# Editing a nanobody against a Burkholderiaceae DUF1488 domain-containing protein

The target, possibly one domain of the full protein: MTSKLSIHAAISADRASVSFVAFSREQAIQCNITRKALEQYFWAPVGASDERLLKALSDGYERISARVHRKFLAHPSTSIYLDVIDFSS

The starting nanobody: QVQLVESGGGLVQAGGSLRLSCAASGRTDSIAAVGWYRQAPGKQRELVAAIWNNGLTGYGDFVKGRFTISRGNAKNTVYLQMNSLSVEDTAVYYCAAQDPSSPNPGVVRLRGMSYWGQGTQVTVSS

The two are predicted to dock like this:
């Protein structure tokens, strides 16, 4: 649980997305996730404060990082950008 | 061409601190990201920390807030400040750099690094 305190993240200037790093033993992937995805799938209330948004990212980090790594495997030459579509069935 | 030289390794008692430096020379304007890796005897090389040109950083879970990666003012040197060291941190530490022409410059990974240093030994005694 406290191991996720090493996550470094930056909220975009328009506050519509969060930049962060999905870290594993052998690699680190710079990526983004939209506010909408955090609000819809990761327990950030609609209109969440920056602190609540970052908490949602931190609490969901394992699931979010797994999706980043999966998307990277499929598209290794593109920037990784997660939106609501990446978490829908 | 870029040459990387690590320094700052050595013997330190558990609980102690070391600061590793990675000095780059040559075409340093072609460095997009720097990663610190470590390799203990009999183990695979693992990523410790990474820093990109936009200032984002990432750390392995085992770091637990003890290490900080940073750039010097001239941006030719990257540091790894290591505090609260334990015997499990004993390893050879390598810096590695990725140039902007890599297939995905937003990714630091072992097989994608363009340049490697020779390594510096860190030994933590109990």
């Amino acid at each position: 649980m406290t191991s996720k305190l090493s996550i470094h993240a930056a909220i975009s200037a328009d506050r519509a997305s969060v930049s962060f790093v999905a870290f594993s033993r052998e690699q680190a992937i710079q990526c983004n996730i939209t506010r909408k995805a955090l609000e819809q799938y990761f327990w950030a209330p609609v209109g969440a404060s920056d602190e609540r948004l970052l908490k949602a990212l931190s609490d969901g980090y394992e699931r979010i990082s797994a999706r980043v790594h999966r998307k990277f495997l499929a598209h290794p030459s593109t920037s990784i950008y997660l939106d609501v579509i990446d978490f829908s069935s | 061409q870029v040459q990387l030289v690590e320094s700052g390794g050595g013997l330190v008692q558990a609980g102690g601190s070391l600061r590793l430096s990675c000095a780059a020379s040559g075409r340093t304007d072609s460095i997009a990201a720097v990663g610190w890796y470590r390799q203990a005897p009999g183990k695979q090389r693992e990523l410790v920390a990474a820093i990109w040109n936009n200032g984002l950083t990432g750390y392995g879970d085992f770091v637990k807030g003890r290490f900080t990666i940073s750039r010097g003012n001239a941006k030719n040197t990257v540091y790894l400040q290591m505090n609260s060291l334990s015997v499990e941190d004993t390893a050879v530490y390598y810096c590695a750099a990725q140039d902007p022409s890599s297939p995905n410059p937003g990714v630091v990974r072992l097989r994608g690094m363009s340049y490697w240093g020779q390594g510096t030994q860190v030994t933590v005694s109990s």

The site centers on the target's strands around Val21 and Gln27 to Gln30. The binder's CDR3 pairs with the backbone of target Ala28 and Gln30 and reaches helical Phe72. CDR2 covers target His8, Val21 and Gln30, while the framework meets Phe23 and Arg25.

Structures here are modeled, so read every binding effect as a prediction. Numbering is sequential along each chain, and each mutant edits the incumbent, the best binder so far.

## 1. Position 106

We start with glycine 106 to asparagine, where CDR3 hydrogen-bonds backbone to backbone with target Gln30. The edit is predicted to boost binding and is carried forward. Asn106 preserves that bond, rests against Gln30 and adds hydrogen bonds to target Gln30 and Ser79, probably satisfying polar groups that glycine cannot reach.

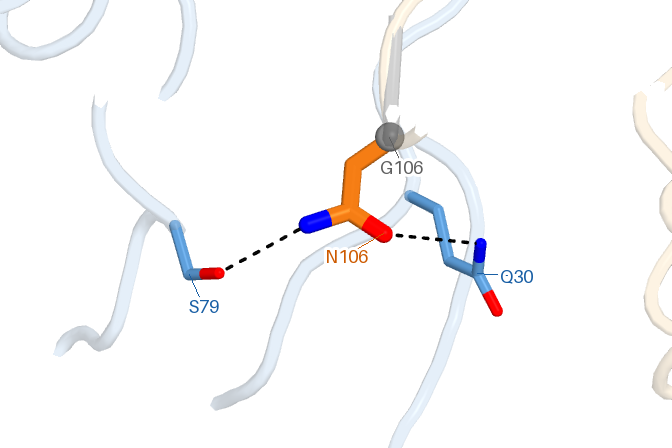
Glycine 106 to asparagine beside target Gln30 and Ser79, with the old residue gray, the new orange and the target blue. Throughout, dashed lines are the polar contacts of just the one model drawn; the description keeps to bonds found in a majority of the models.

## 2. Positions 54 and 107

Asparagine 54 to phenylalanine comes with valine 107 to serine. Asn54 hydrogen-bonds to target Gln30, and Val107 lies against target Ile29 and Phe72. The mutant is far inferior by the score and is dropped. It has no reliable placement on the target. Losing either a polar partner or hydrophobic cover could be responsible.

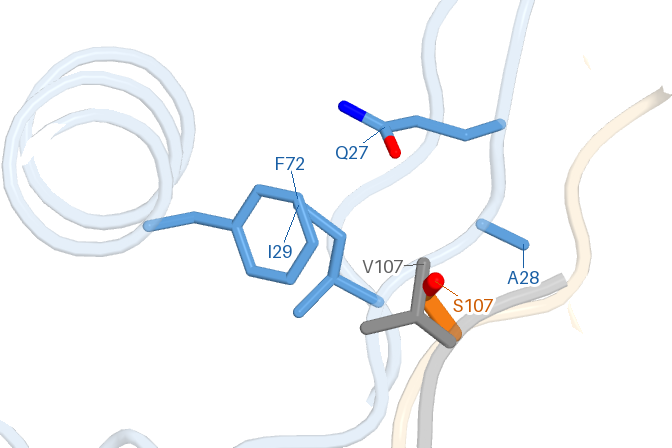
Valine 107 to serine, with target Gln27, Ala28, Ile29 and Phe72.

## 3. Position 59

Tyrosine 59 to phenylalanine removes the hydroxyl from a CDR2 ring resting on target His8. The edit is predicted to be tolerated, without displacing the incumbent. Phe59 only grazes target Phe23, suggesting that the old contact contributes little.

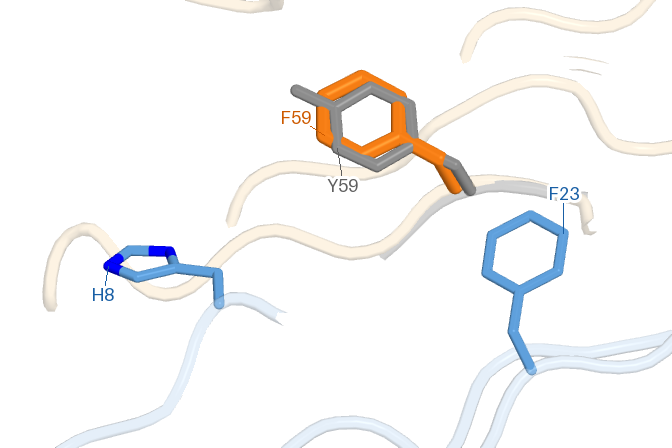
Tyrosine 59 to phenylalanine, with target His8 and Phe23.

## 4. Position 29

Aspartate 29 to serine alters a CDR1 residue with no persistent target contact. By the score, little changes, and the incumbent stays. Ser29 is equally disengaged, which probably explains the result, although binder Tyr59 loses its contact with target His8.

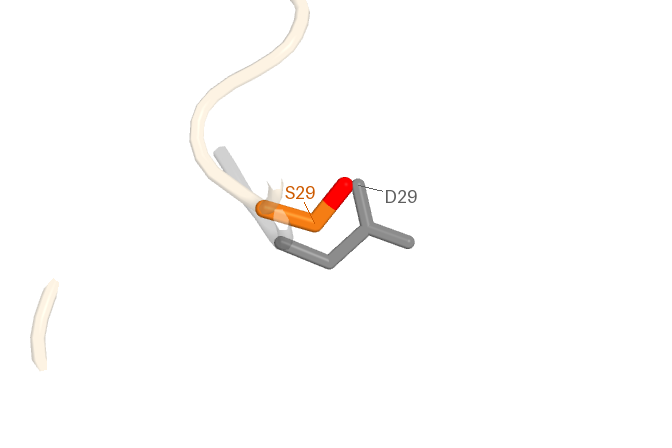
Aspartate 29 to serine, with no target residue near enough to draw.

## 5. Position 108

Valine 108 to alanine trims a CDR3 residue whose backbone pairs with target Ala28. This is predicted to diminish binding, so valine stays. The backbone bond survives, leaving the loss unexplained by contacts. Perhaps the branched valine better supports the extended shape needed for strand pairing.

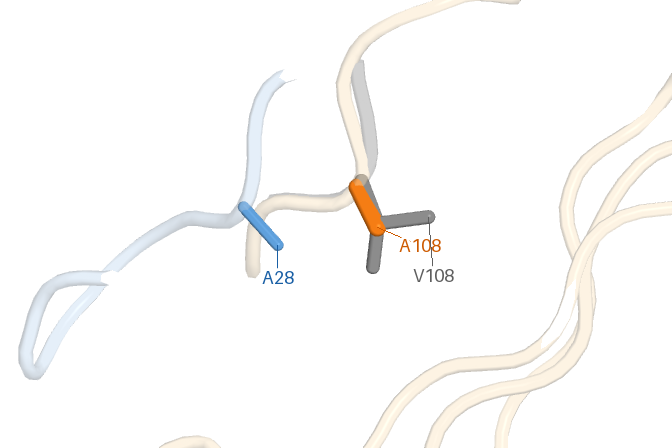
Valine 108 to alanine, with target Ala28.

## 6. Positions 56 and 59

This mutant combines leucine 56 to asparagine with tyrosine 59 to tryptophan. Leu56 covers target Ala9, Ser19, Val21 and Gln30, while Tyr59 meets target His8. The pair is predicted to be tolerated but is not kept. Asn56 touches His8 and hydrogen-bonds to Gln30, and Trp59 spreads over target Ser6, Ile7 and His8. The new contacts may simply offset the lost leucine packing.

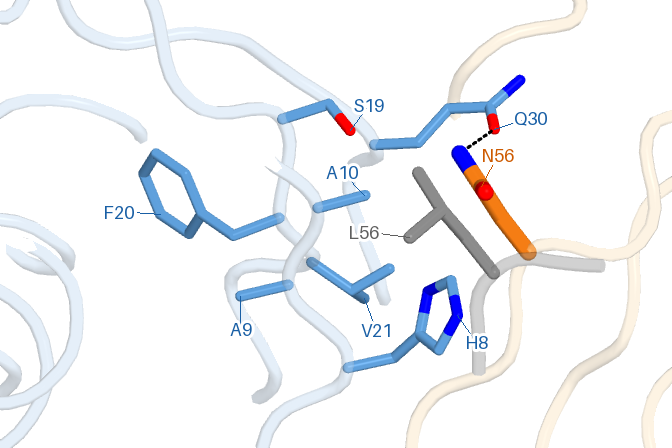
Leucine 56 to asparagine, with target residues including His8, Ser19, Val21 and Gln30.

## 7. Positions 54, 56 and 58

CDR2 receives asparagine 54 to alanine, leucine 56 to histidine and glycine 58 to tyrosine. Asn54 bonds to target Gln30, Leu56 covers the patch around target Val21, and Gly58 skims Val21 and Phe23. The combination is predicted to be severely damaging and is discarded. No dependable binding geometry emerges. Tyrosine may not fit where glycine sits, though the other edits could also matter.

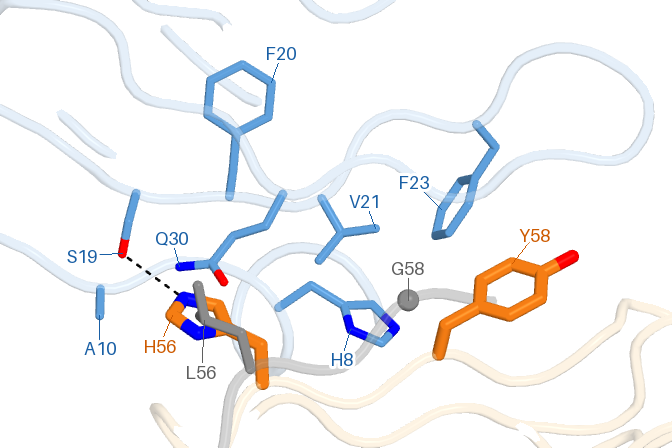
Leucine 56 to histidine and glycine 58 to tyrosine, with target residues including His8, Val21, Phe23 and Gln30.

## 8. Positions 52 and 59

Next come tryptophan 52 to tyrosine and tyrosine 59 to phenylalanine. Trp52 lies across target Val21, Ala28 and Gln30, with Tyr59 against target His8. The mutant is level by the score, and the incumbent holds.

Tyr52 still covers Val21 and Gln30 and hydrogen-bonds to the Ala28 backbone, while Phe59 brushes target Phe23. Binder Leu56 and Thr57 gain contacts with His8, but binder Asn104 loses those with target Ser77 and Thr78. Gains and losses plausibly cancel.

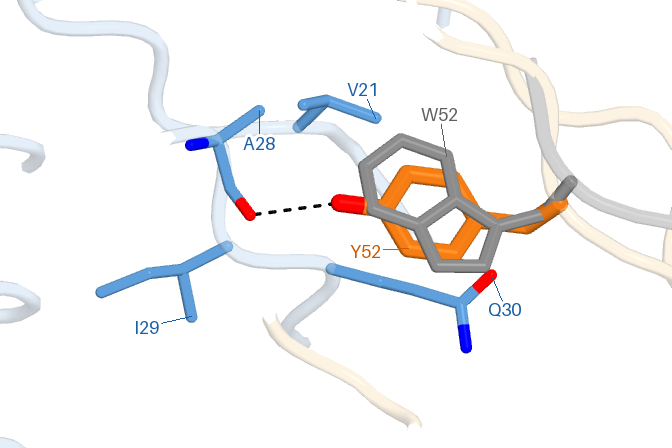
Tryptophan 52 to tyrosine, with target Val21, Ala28, Ile29 and Gln30.

## 9. Positions 57 and 59

Threonine 57 to alanine and tyrosine 59 to glutamine both alter neighbors of target His8, which the threonine hydrogen-bonds and the tyrosine leans on. Together they are predicted to be advantageous, giving a new incumbent. Ala57 sits against His8, and Gln59 contacts target Ser6, hydrogen-bonding to its backbone. That bond may help, but neither edit is tested alone.

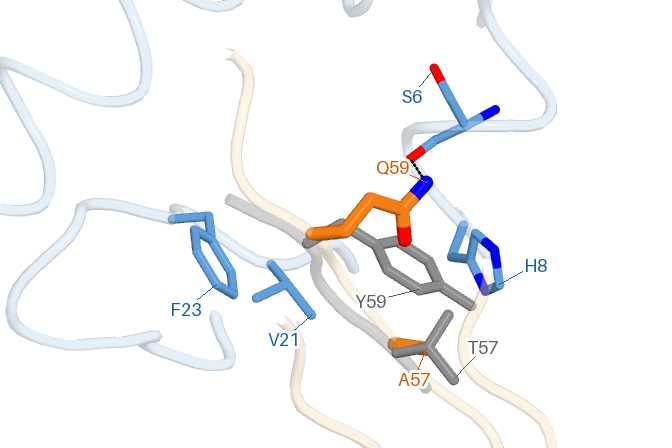
Threonine 57 to alanine and tyrosine 59 to glutamine, with target Ser6, His8, Val21 and Phe23.

## 10. Position 105

Proline 105 to threonine changes a CDR3 residue lacking any steady target partner. It is predicted to be tolerated, and the incumbent is unchanged. Thr105 scarcely reaches target Gln30, and the loop apparently does not need proline's rigidity.

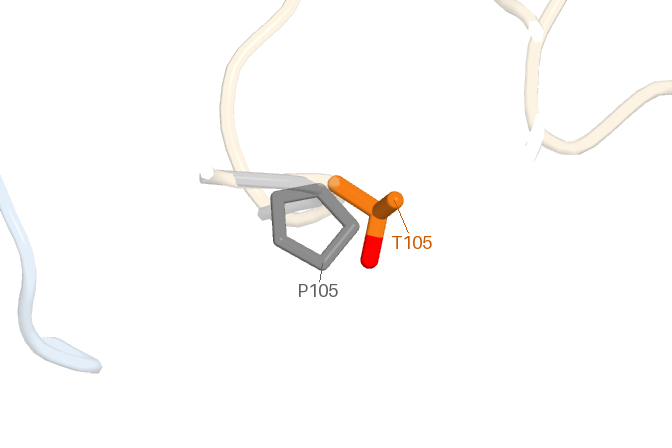
Proline 105 to threonine, with no target residue close enough to show.

## 11. Positions 54, 59 and 107

The edits are asparagine 54 to tyrosine, glutamine 59 to threonine and valine 107 to phenylalanine. Asn54 and Gln59 hydrogen-bond to target Gln30 and Ser6 respectively, and Val107 covers target Ile29 and Phe72. This set is predicted to diminish binding sharply and is rejected.

Tyr54 and Phe107 retain their predecessors' partners, but Thr59 only skims target Ser6 and Phe23. Binder Leu56 gains packing against target Phe20 and Val21, while binder Asn104 loses its bonds to the backbone of target Pro76 and Thr78. Extra bulk at 107 might displace CDR3, though the edits cannot be separated.

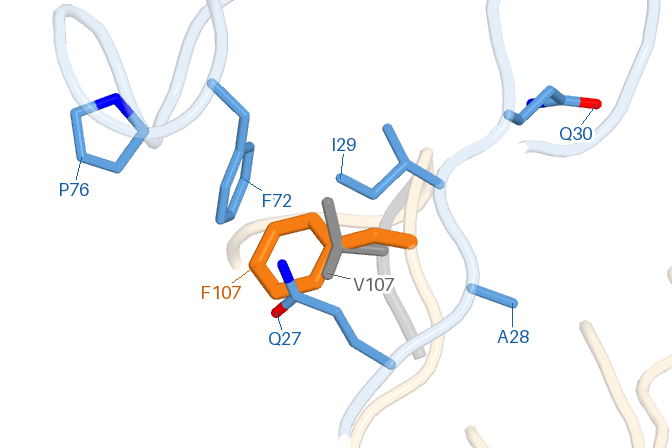
Valine 107 to phenylalanine, with target residues including Ile29, Phe72 and Pro76.

## 12. Positions 59, 98 and 105

Glutamine 59 to tyrosine, a reversion, accompanies glutamine 98 to leucine and proline 105 to threonine. Of the old residues, only Gln59 steadily engages the target, at Ser6. The mutant is superior by the score and becomes the incumbent.

Tyr59 lightly touches target Ser6 and Phe23, Thr105 grazes target Gln30, and Leu98 finds no lasting partner. Binder Leu56 trades Gln30 for target Phe20 and Val21. These contacts do not clearly explain the gain, which may reflect how the loops settle.

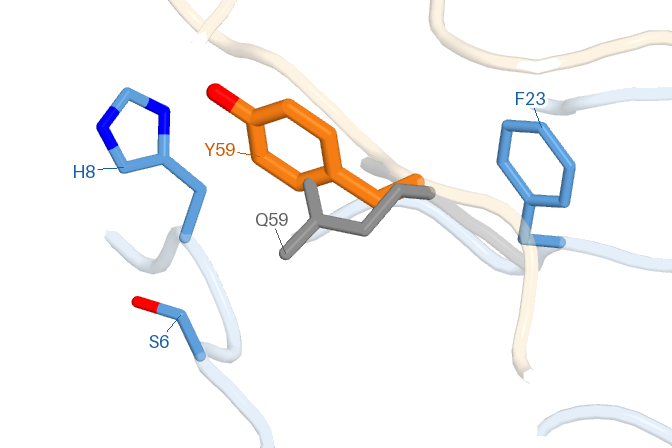
Glutamine 59 to tyrosine, with target Ser6, His8 and Phe23.

## 13. Positions 58 and 59

Glycine 58 to methionine is paired with tyrosine 59 to phenylalanine. Both old residues skim target Phe23, with Gly58 also near target Val21 and Tyr59 near target Ser6. The pair is predicted to be very damaging and is dropped. Met58 contacts target Ala9, Ala10, Ser19, Phe20 and Gln30, while Phe59 just reaches Gln30, suggesting a displaced CDR2. Since Phe59 is tolerated in an earlier background, bulk at 58 is the likelier cause.

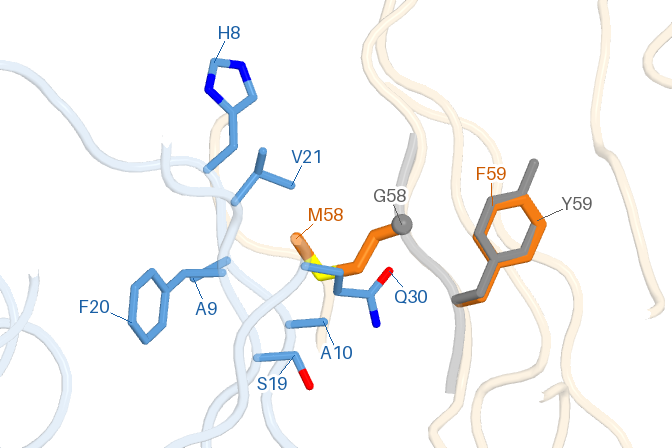
Glycine 58 to methionine and tyrosine 59 to phenylalanine, with the old binder overlaid on the new pose near target Ala9, Ser19, Phe20 and Gln30.

## 14. Positions 50 and 109

Here alanine 50 to proline joins arginine 109 to phenylalanine. Ala50 brushes target Phe23 and Ala28, and Arg109 lies along target Gln27. By the score the mutant is far inferior, so the incumbent stands.

The binder shifts, placing Pro50 against Phe23 and Phe109 against target Leu5, Ala22, Ser65 and Val68. Binder Leu47 leaves target Gln27 and Ala28, and binder Trp52 leaves target Gln30. Proline may distort the backbone, or phenylalanine may favor another hydrophobic patch.

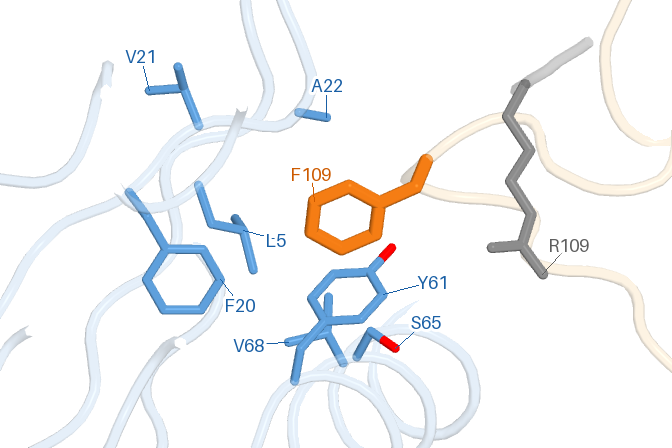
Arginine 109 to phenylalanine, with the old binder overlaid on the new pose near target Leu5, Ala22, Ser65 and Val68.

## 15. Position 103

Proline 103 to glutamine replaces a CDR3 residue in faint contact with target Ser77. The edit is predicted to be neutral and is not kept. Gln103 hydrogen-bonds to Ser77, but a bond at the rim may offer little over one with water.

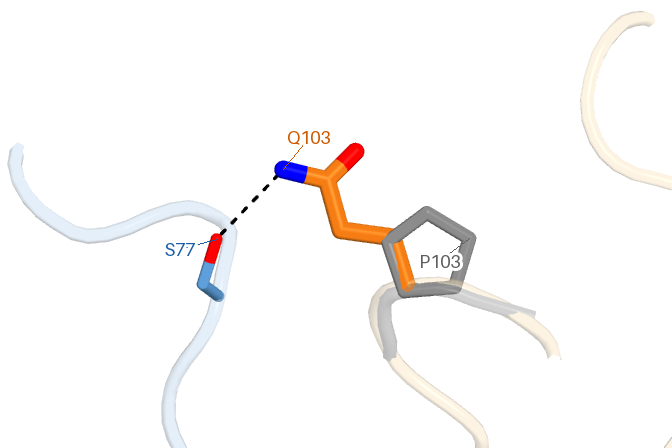
Proline 103 to glutamine, with target Ser77.

## 16. Positions 57 and 112

Alanine 57 to histidine comes with glycine 112 to aspartate. Ala57 now only grazes target His8 and Val21, and Gly112 in CDR3 has no stable target contact. The pair is predicted to boost binding and is kept. His57 both rests against His8 and hydrogen-bonds to it, as suits a polar ring. Asp112 remains unengaged, but binder Arg109 gains contact with target Phe72, so either edit could contribute.

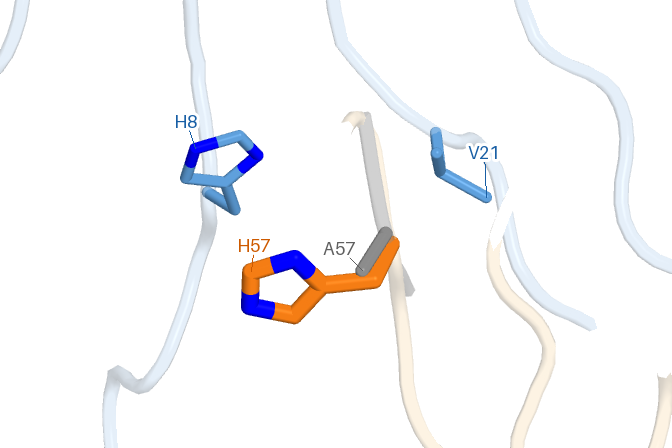
Alanine 57 to histidine, with target His8 and Val21.

## The resulting design

Mutant 16 is the overall best, far superior to the start by the score, with a confidently modeled interface. It differs from the start by His57, Leu98, Thr105, Asn106 and Asp112.

Its sequence: QVQLVESGGGLVQAGGSLRLSCAASGRTDSIAAVGWYRQAPGKQRELVAAIWNNGLHGYGDFVKGRFTISRGNAKNTVYLQMNSLSVEDTAVYYCAALDPSSPNTNVVRLRDMSYWGQGTQVTVSS

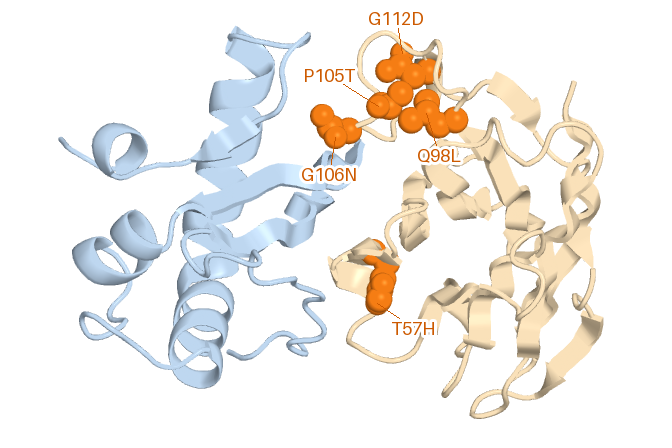
The final complex, with the target pale blue, the binder pale orange and side chains that differ from the start as orange spheres.

## What this target wants

The predictions favor a CDR3 that pairs with the backbone of target Ala28 and Gln30. Asparagine at binder 106, the only edit predicted to help on its own, adds polar contacts there. Valine is preferred over alanine at 108, and a compact hydrophobic residue at 107 appears to suit target Ile29 and Phe72. On either side, binder Asn104 bonds to the target loop at Pro76 and Thr78, and binder Arg109 lies against target Gln27 and Phe72.

In CDR2, the favored arrangement has an aromatic residue at 52, asparagine at 54 facing target Gln30, leucine at 56 and histidine at 57 against target His8. Position 59 seems permissive. The framework, never edited, supplies Leu47 against target Phe23 and a salt bridge from Glu46 to target Arg25.

The predictions argue against bulk at binder Gly58. They also counsel caution in replacing Ala50, Asn54, Val107 or Arg109, although all these warnings come from combined edits. Extra hydrogen bonds alone are no guarantee of better predicted binding.